# Side-chain replacements in a nanobody directed at an IrrE N-terminal-like domain

The nanobody covered a mostly helical surface of an IrrE N-terminal-like domain-containing protein from Eubacteriales, where aromatic and leucine side chains lay among histidines and glutamates. All structures and outcomes described here came from computation, and no affinity was measured.

Target sequence: MTNLEHLLELARHEKIMLLYQKLRNCSRDKLLGLYVWDPVAPCIILDESLHHNERLHTCVLAEELGHHFSGIRRNFMITSPGQDRITVSKDETGAMRWATDYLVPDAELMYAVSKLKLRSCWELAEHFQVTQFFMWRKLGFLRTCFRNTGIKVRSRDIFTVEMVPCMEIPAGMAR

Starting nanobody: QVQLQESGGGLVQPGGSLRLSCAASGTISRFFNYGWYRQAPGKERELVASINFNDITTYAESVEGRFTISRDNVKNTLYLQMNSLKPEDTAMYYCRDYRTGSWGQGTQVTVSS

A model of the two together, with the target as the first chain:
Amino acid sequence: MTNLEHLLELARHEKIMLLYQKLRNCSRDKLLGLYVWDPVAPCIILDESLHHNERLHTCVLAEELGHHFSGIRRNFMITSPGQDRITVSKDETGAMRWATDYLVPDAELMYAVSKLKLRSCWELAEHFQVTQFFMWRKLGFLRTCFRNTGIKVRSRDIFTVEMVPCMEIPAGMAR
Amino acid sequence: QVQLQESGGGLVQPGGSLRLSCAASGTISRFFNYGWYRQAPGKERELVASINFNDITTYAESVEGRFTISRDNVKNTLYLQMNSLKPEDTAMYYCRDYRTGSWGQGTQVTVSS
Repeated sequence: MTNLEHLLELARHEKIMLLYQKLRNCSRDKLLGLYVWDPVAPCIILDESLHHNERLHTCVLAEELGHHFSGIRRNFMITSPGQDRITVSKDETGAMRWATDYLVPDAELMYAVSKLKLRSCWELAEHFQVTQFFMWRKLGFLRTCFRNTGIKVRSRDIFTVEMVPCMEIPAGMAR
Repeated sequence: QVQLQESGGGLVQPGGSLRLSCAASGTISRFFNYGWYRQAPGKERELVASINFNDITTYAESVEGRFTISRDNVKNTLYLQMNSLKPEDTAMYYCRDYRTGSWGQGTQVTVSS
């Protein structure tokens, strides 16, 4: 069963309404997903283009589920005239942390680095079947946590991964 | 919300075995990732074993080959089977539900002759 199939089953289990629509690009950033909190019928809206990119689809769905599970239960409503009626409150840090911890658990990542000797962000992204950007965000969280929060991962193994070039992602690298 | 309750700890001689159980008020679910952690006095909590939504398990190097994490979706229970116990395994053991980051109250394991 693929990561995407697992996430779709999880959304169903949580009674989240999942909709696919053509999402508007009203700004410089492409909008691929939204989470709308509701005490009765929470909803995830995904861009239709994700049907043609399973890996990106998986990562976007995981992030929207991260809003659901990370405990931020707020409707963020933009009151400006002419805007959408519902604006998702997006704690990208909390939601992305949940998503990256879900799809790339710390223990499995440590195994991939220490035993499988995967050396780069793109090798790890291929191993976990996530986008390179998603993996780069996971690695960033681990660097910050290990330095500041006391999560007990052997720093040699993780910092060795961070010493492998995971350069800033060029615009075309996300393929 | 999930409340976790560990059980099965106790006093055991070196070389002995124990099986820890973790039950959740909302259920242990196949959809989520779980882990067992331990904390010895004066030390920080460390990961012992984990199981993900695909039933992939991982273990700390110090317990590999001796401990086994498992999940029973019928009984909605997470287990840690601990074999060949050593005095250095003495600690308070906690289960964790990664869905919310919740911890249980812990169960004490003491290995001494």

Residues are numbered sequentially along each chain, not by an antibody scheme. In the starting model, CDR1 rested on target Glu9, Leu10, His13 and Phe69 and hydrogen-bonded to target Tyr102. CDR2 met target His6, Tyr102, Leu103, Ala107 and Glu108, while CDR3 reached target Phe69 and Trp98. Each step made one replacement in the best nanobody so far, called the parent, and was judged against it.

## 1. p.Arg99Glu

The CDR3 replacement p.Arg99Glu was predicted to diminish binding greatly. Arg99 had leaned against target Phe69 and hydrogen-bonded through its backbone to target Trp98. With a shorter, oppositely charged side chain there, the nanobody could not be placed reliably, and the starting design remained the parent.

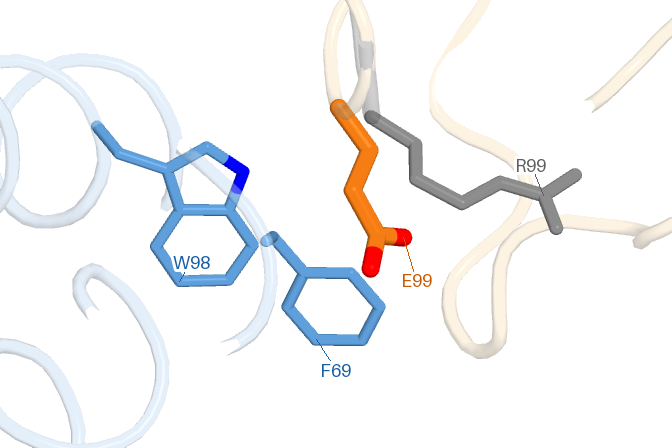
Close-up of p.Arg99Glu laid onto the parent's pose, with the old side chain in gray, the new one in orange and target Phe69 and Trp98 in blue. The close-ups each come from a single predicted structure, whose polar contacts are dashed; the text goes by what most predictions agree on, which may be fewer bonds.

## 2. p.Arg99Val

At the same position, p.Arg99Val came out far behind in the prediction. It too lacked a dependable binding geometry. Because valine is neutral, an added negative charge could not explain both losses. Arginine's reach toward target Phe69, its positive charge, or both may have mattered.

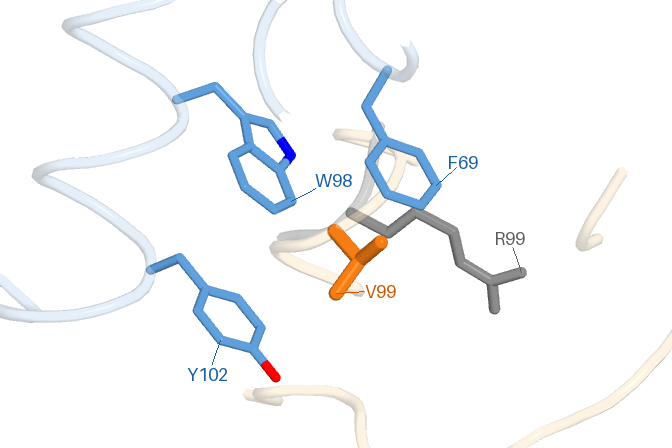
The p.Arg99Val replacement beside target Phe69, Trp98 and Tyr102.

## 3. p.Tyr98Ser

The neighboring CDR3 replacement p.Tyr98Ser was computed to be favorable. Binder Tyr98 had made no consistent contact, and serine only grazed target Trp98 and Tyr102. Elsewhere, binder Asn52 settled against target Glu108, and binder Thr58 against target Tyr111. Removing the bulky ring may have let the nanobody sit closer. Ser98 was carried forward.

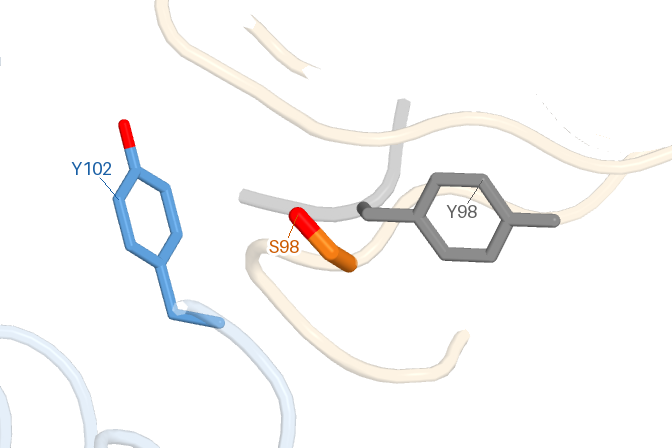
The p.Tyr98Ser replacement with target Tyr102.

## 4. p.Phe31Asn

In CDR1, p.Phe31Asn was expected to reduce affinity and was not kept. The phenyl ring had lain across target Glu9, Leu10 and His13, on one face of a helix. Asparagine preserved the backbone hydrogen bond to target Tyr102 but lost this packing, which suggested that the ring itself contributed.

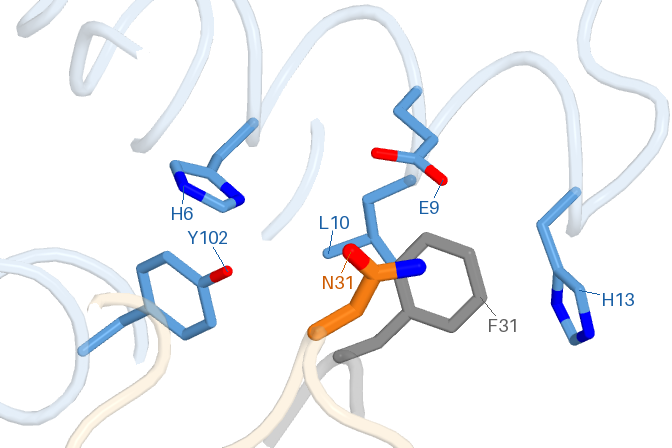
The p.Phe31Asn replacement among target His6, Glu9, Leu10, His13 and Tyr102.

## 5. p.Asn54Arg

The CDR2 replacement p.Asn54Arg was predicted to boost binding. Asn54 had both touched and hydrogen-bonded to target His6. The longer arginine stayed against that ring but formed its hydrogen bond with target Asn3.

The nanobody also shifted, bringing its Glu44 against target Lys152 and its Trp103 against target Ile151, and separating binder Arg96 from the similarly charged target Arg147. The gain may therefore have reflected the new placement as well as local chemistry. Arg54 joined Ser98 in the parent.

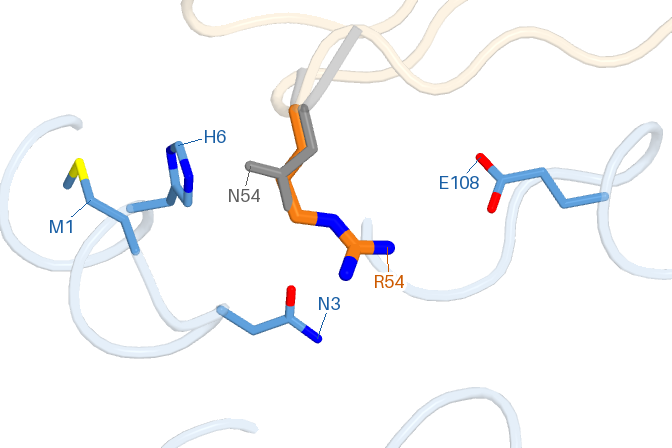
The p.Asn54Arg replacement near target Met1, Asn3, His6 and Glu108.

## 6. p.Ile56Lys

Further along CDR2, p.Ile56Lys left predicted binding about the same. Isoleucine had no persistent partner, whereas lysine lay against target Glu108, though without a salt bridge. The nanobody's contacts with target Ile151 and Lys152 disappeared, possibly offsetting any benefit. The parent kept Ile56.

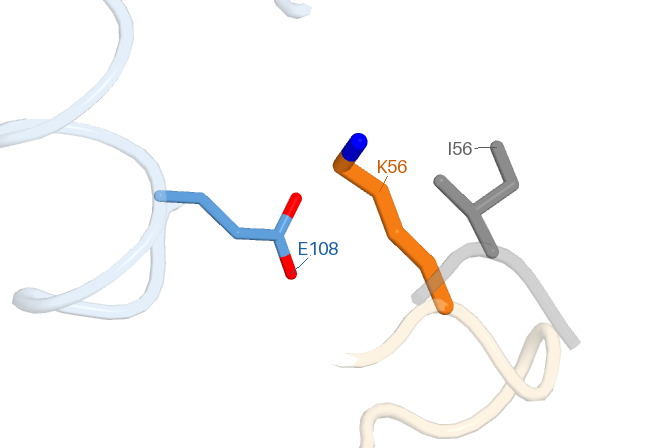
The p.Ile56Lys replacement next to target Glu108.

## 7. p.Asn33Asp

The CDR1 replacement p.Asn33Asp was computed to be strongly unfavorable. Asn33 had hydrogen-bonded to the backbone of target Tyr102, and the variant yielded no trustworthy model of the complex. Aspartate has nearly the same shape but lacks the amide hydrogen-bond donor, and its charge may also have been repelled by target Asp101 and Glu108. Asn33 stayed.

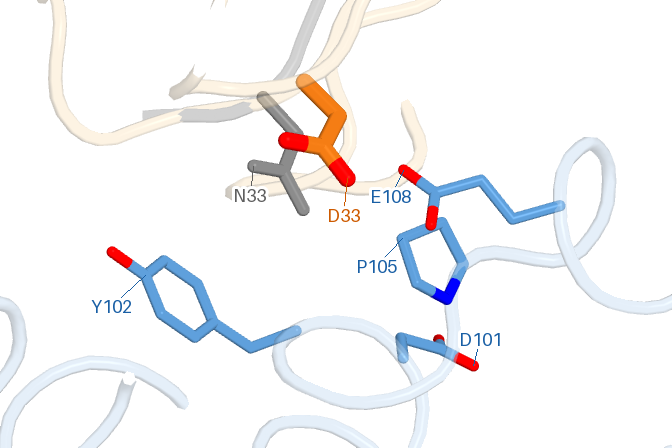
The p.Asn33Asp replacement with target Asp101, Tyr102, Pro105 and Glu108.

## 8. p.Phe53Gln

With p.Phe53Gln in CDR2, the prediction put the nanobody far behind its parent. Phe53 had nestled among target His6, Tyr102 and Leu103. A flexible, polar glutamine was probably a poor match for this aromatic and aliphatic patch, although the variant's position was too uncertain for its contacts to be read.

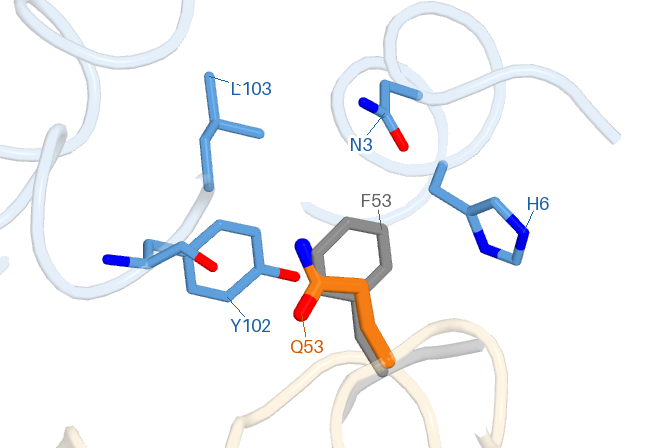
The p.Phe53Gln replacement laid onto the parent's pose, with target Asn3, His6, Tyr102 and Leu103.

## 9. p.Phe32Ile

In CDR1, p.Phe32Ile was predicted to diminish binding and was dropped. Phenylalanine had spanned target Leu10 and Phe69, but isoleucine only brushed Leu10, apparently lacking the reach to cover both. Binder Asn33 gained packing against target Tyr102, while the nanobody lost its contact with target Tyr111, its salt bridge to target Lys115 and its hydrogen bond to target Trp98.

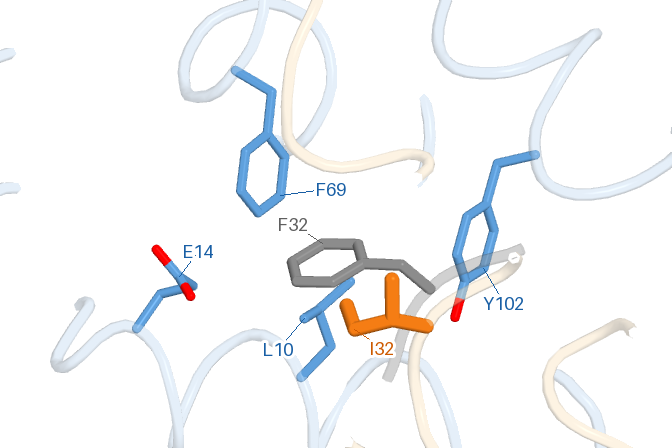
The p.Phe32Ile replacement among target Leu10, Glu14, Phe69 and Tyr102.

## 10. p.Thr58Arg

The CDR2 replacement p.Thr58Arg was computed to be roughly neutral. Like threonine, arginine covered target Ala107, Glu108 and Tyr111, and it added a salt bridge to Glu108. However, binder Asn52 lost its hydrogen bond to that glutamate, and binder Arg54 no longer lay against target His6. Target Lys115 changed partners from binder Glu64 to Glu61. These exchanges appeared to cancel, and Thr58 was retained.

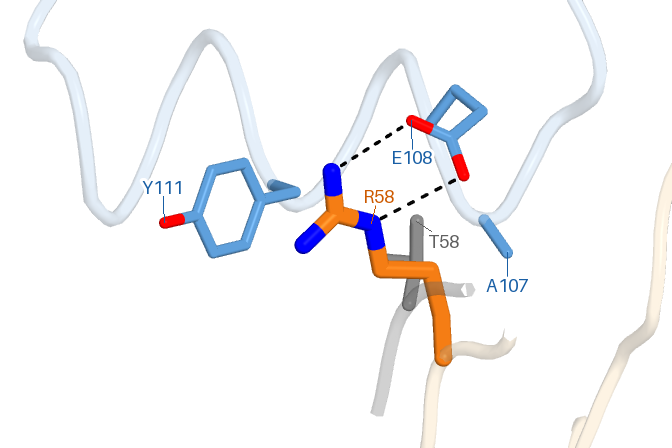
The p.Thr58Arg replacement beside target Ala107, Glu108 and Tyr111.

## 11. p.Thr58Leu

At the same site, p.Thr58Leu was expected to reduce affinity. Leucine touched the same target residues as threonine, so its own contacts did not explain the result. Target Lys115 again switched to binder Glu61, and binder Arg99 lost its hold on target Phe69 and Trp98, a possible source of the decline. The parent was unchanged.

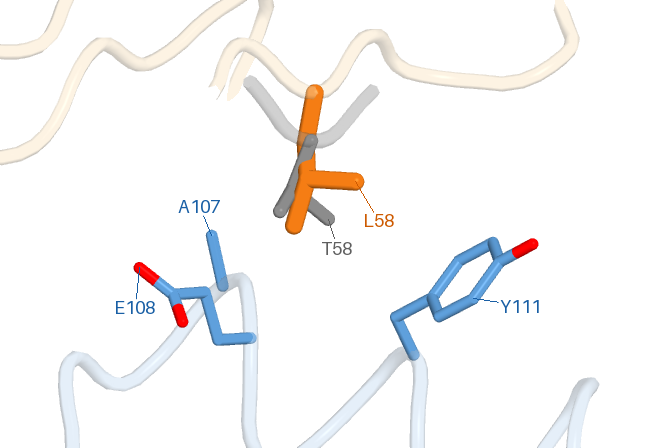
The p.Thr58Leu replacement with target Ala107, Glu108 and Tyr111.

## 12. p.Arg54Phe

In CDR2, p.Arg54Phe was predicted to diminish binding sharply, and Arg54 stayed. Arginine had hydrogen-bonded to target Asn3 while resting on target His6, whereas the variant had no well-defined placement. Both asparagine and arginine had formed a hydrogen bond from this position, which suggested a need for a polar group that a phenyl ring could not meet.

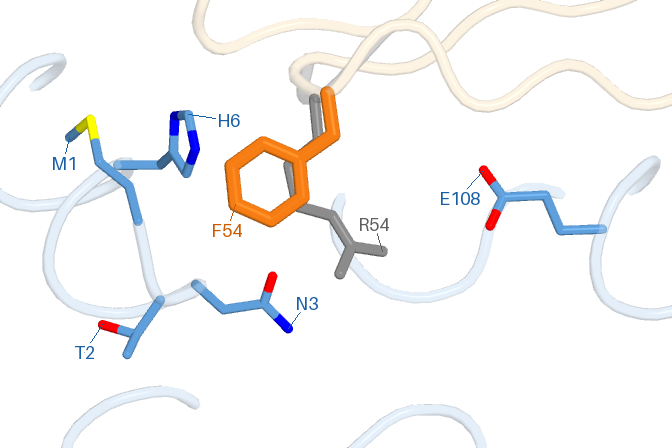
The p.Arg54Phe replacement laid onto the parent's pose, near target Met1, Thr2, Asn3, His6 and Glu108.

## 13. p.Phe53Ile

The adjacent replacement p.Phe53Ile came out far behind in the prediction. Isoleucine still touched target His6 but no longer reached target Tyr102 or Leu103. The nanobody shifted, gaining contact with target Met110 and a salt bridge to target Asp101. It lost its links to target Lys115 and Lys152, and binder Arg54 came off target His6. Together with step 8, this implied that the patch needed the ring's size or flatness, beyond hydrophobicity alone. Phe53 was kept.

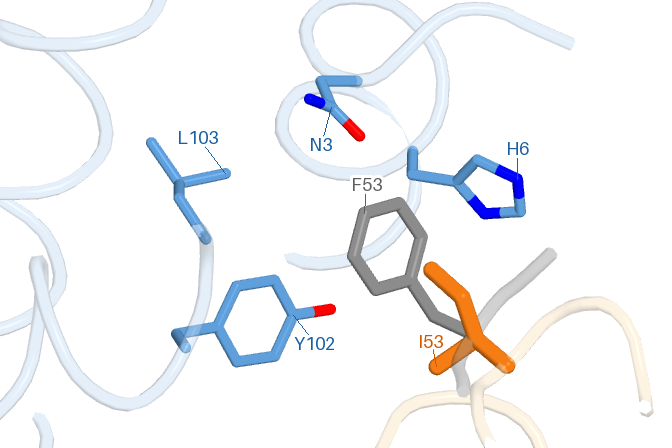
The p.Phe53Ile replacement among target Asn3, His6, Tyr102 and Leu103.

## 14. p.Asn33Gln

Back in CDR1, p.Asn33Gln was expected to reduce affinity severely and was not adopted. Glutamine kept the hydrogen bond to the backbone of target Tyr102, added one to that of target Asp101 and touched target Pro105. Binder Arg54 gained a salt bridge to target Glu108, but binder Phe53 lost contact with target Leu103. The contacts did not readily explain so large a loss, although the extra methylene may have disturbed the seating of Phe53.

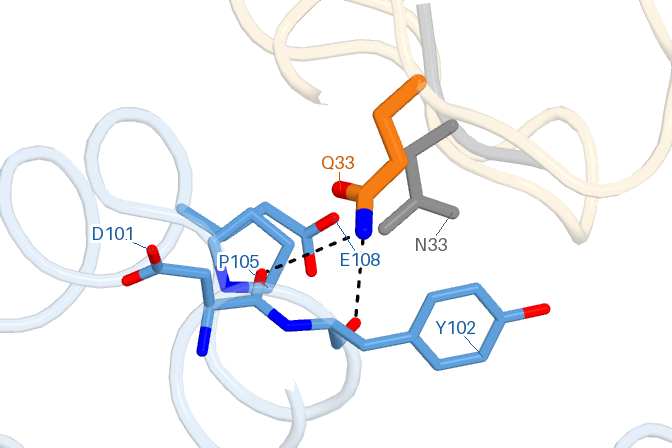
The p.Asn33Gln replacement beside target Asp101, Tyr102, Pro105 and Glu108.

## 15. p.Thr58Tyr

The CDR2 replacement p.Thr58Tyr was computed to be unfavorable, leaving Thr58 in place. Tyrosine maintained contact with target Ala107 and Tyr111 but not Glu108. As with leucine, the backbone hydrogen bond from binder Arg99 to target Trp98 was lost. Since the long, flexible arginine had been tolerated, the difficulty may have been branched or rigid bulk rather than length.

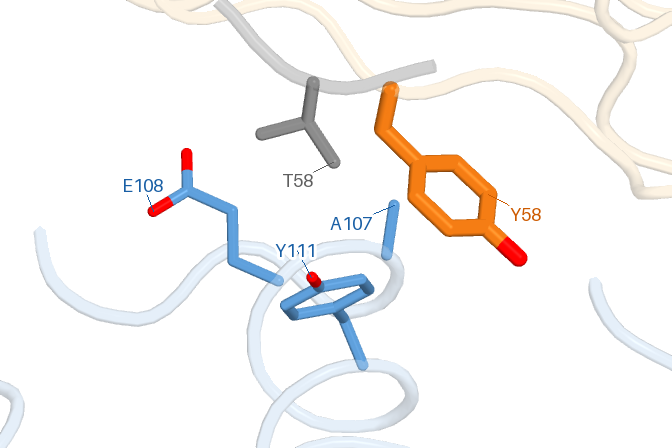
The p.Thr58Tyr replacement near target Ala107, Glu108 and Tyr111.

## 16. p.Asn52Asp

Also in CDR2, p.Asn52Asp was expected to enhance affinity, and it entered the parent. Asn52 had touched and hydrogen-bonded to target Glu108, whereas aspartate placed a negative charge near it, which would ordinarily be a penalty.

Around it, however, binder Arg54 formed a salt bridge with that glutamate and binder Ile56 packed against it. Binder Glu61 took over target Lys115 from Glu64, while the contact with target Tyr111 and the hydrogen bond to target Trp98 lapsed. The rearrangement around Glu108 may have outweighed these costs, but the contacts gave no firm explanation.

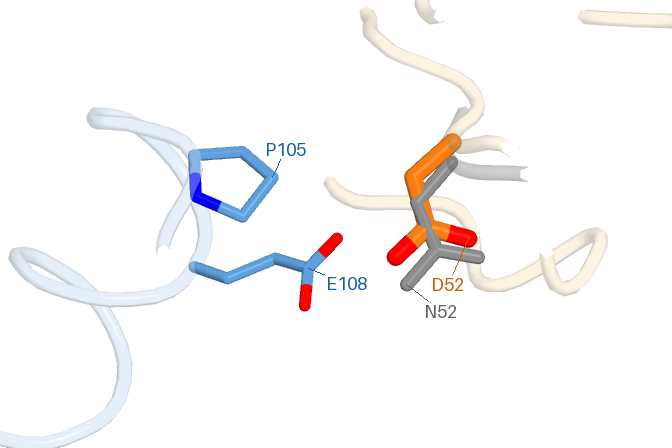
The p.Asn52Asp replacement with target Pro105 and Glu108.

## 17. p.Ser98Tyr

The CDR3 reversion p.Ser98Tyr came out about level with the parent in the prediction. Serine had only skimmed target Trp98, tyrosine again found no lasting partner, and binder Thr58 regained contact with target Glu108. The advantage of serine in step 3 thus seemed to depend on the surrounding sequence. Ser98 was retained.

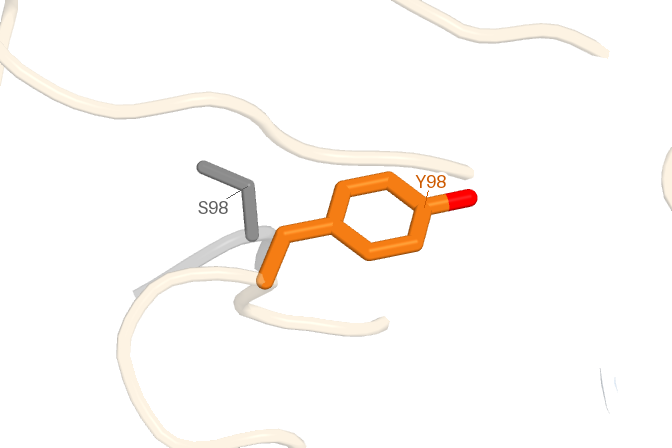
The p.Ser98Tyr replacement, with no target residue close enough to be drawn.

## The resulting design and the target's preferences

The best design was that of step 16, which combined p.Asn52Asp, p.Asn54Arg and p.Tyr98Ser. It came out far ahead of the starting nanobody in the prediction, and its interface was modelled with confidence.

Final nanobody: QVQLQESGGGLVQPGGSLRLSCAASGTISRFFNYGWYRQAPGKERELVASIDFRDITTYAESVEGRFTISRDNVKNTLYLQMNSLKPEDTAMYYCRDSRTGSWGQGTQVTVSS

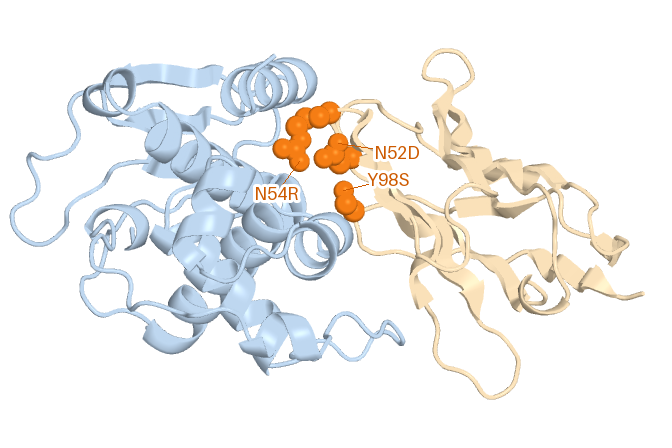
The whole final complex, with the target in pale blue, the nanobody in pale orange and the side chains of binder Asp52, Arg54 and Ser98 as orange spheres.

The predictions favored an aromatic core on the binder: Phe31 against target Glu9, Leu10 and His13, Phe32 across target Leu10 and Phe69, and Phe53 among target His6, Tyr102 and Leu103. They also favored the short, neutral amide of binder Asn33 at the backbone of target Tyr102, and binder Arg99 against target Phe69.

In CDR2, the preferred combination was Asp52 with a long, cationic Arg54 that reached target Asn3 and Glu108, while position 58 accepted threonine or arginine. Binder position 98 needed no firm contact. The framework extended the final interface, with binder Tyr37, Glu44 and Arg45 on the target loop from Gly150 to Lys152, Leu47 on target Ala107 and Glu61 paired with target Lys115, although none of these was varied.

On the binder, the predictions argued against smaller or polar substitutes for the core phenylalanines, a charged or longer residue at 33, phenylalanine at 54, leucine or tyrosine at 58, and glutamate or valine at 99. An added hydrogen bond or salt bridge was not by itself enough to improve predicted binding.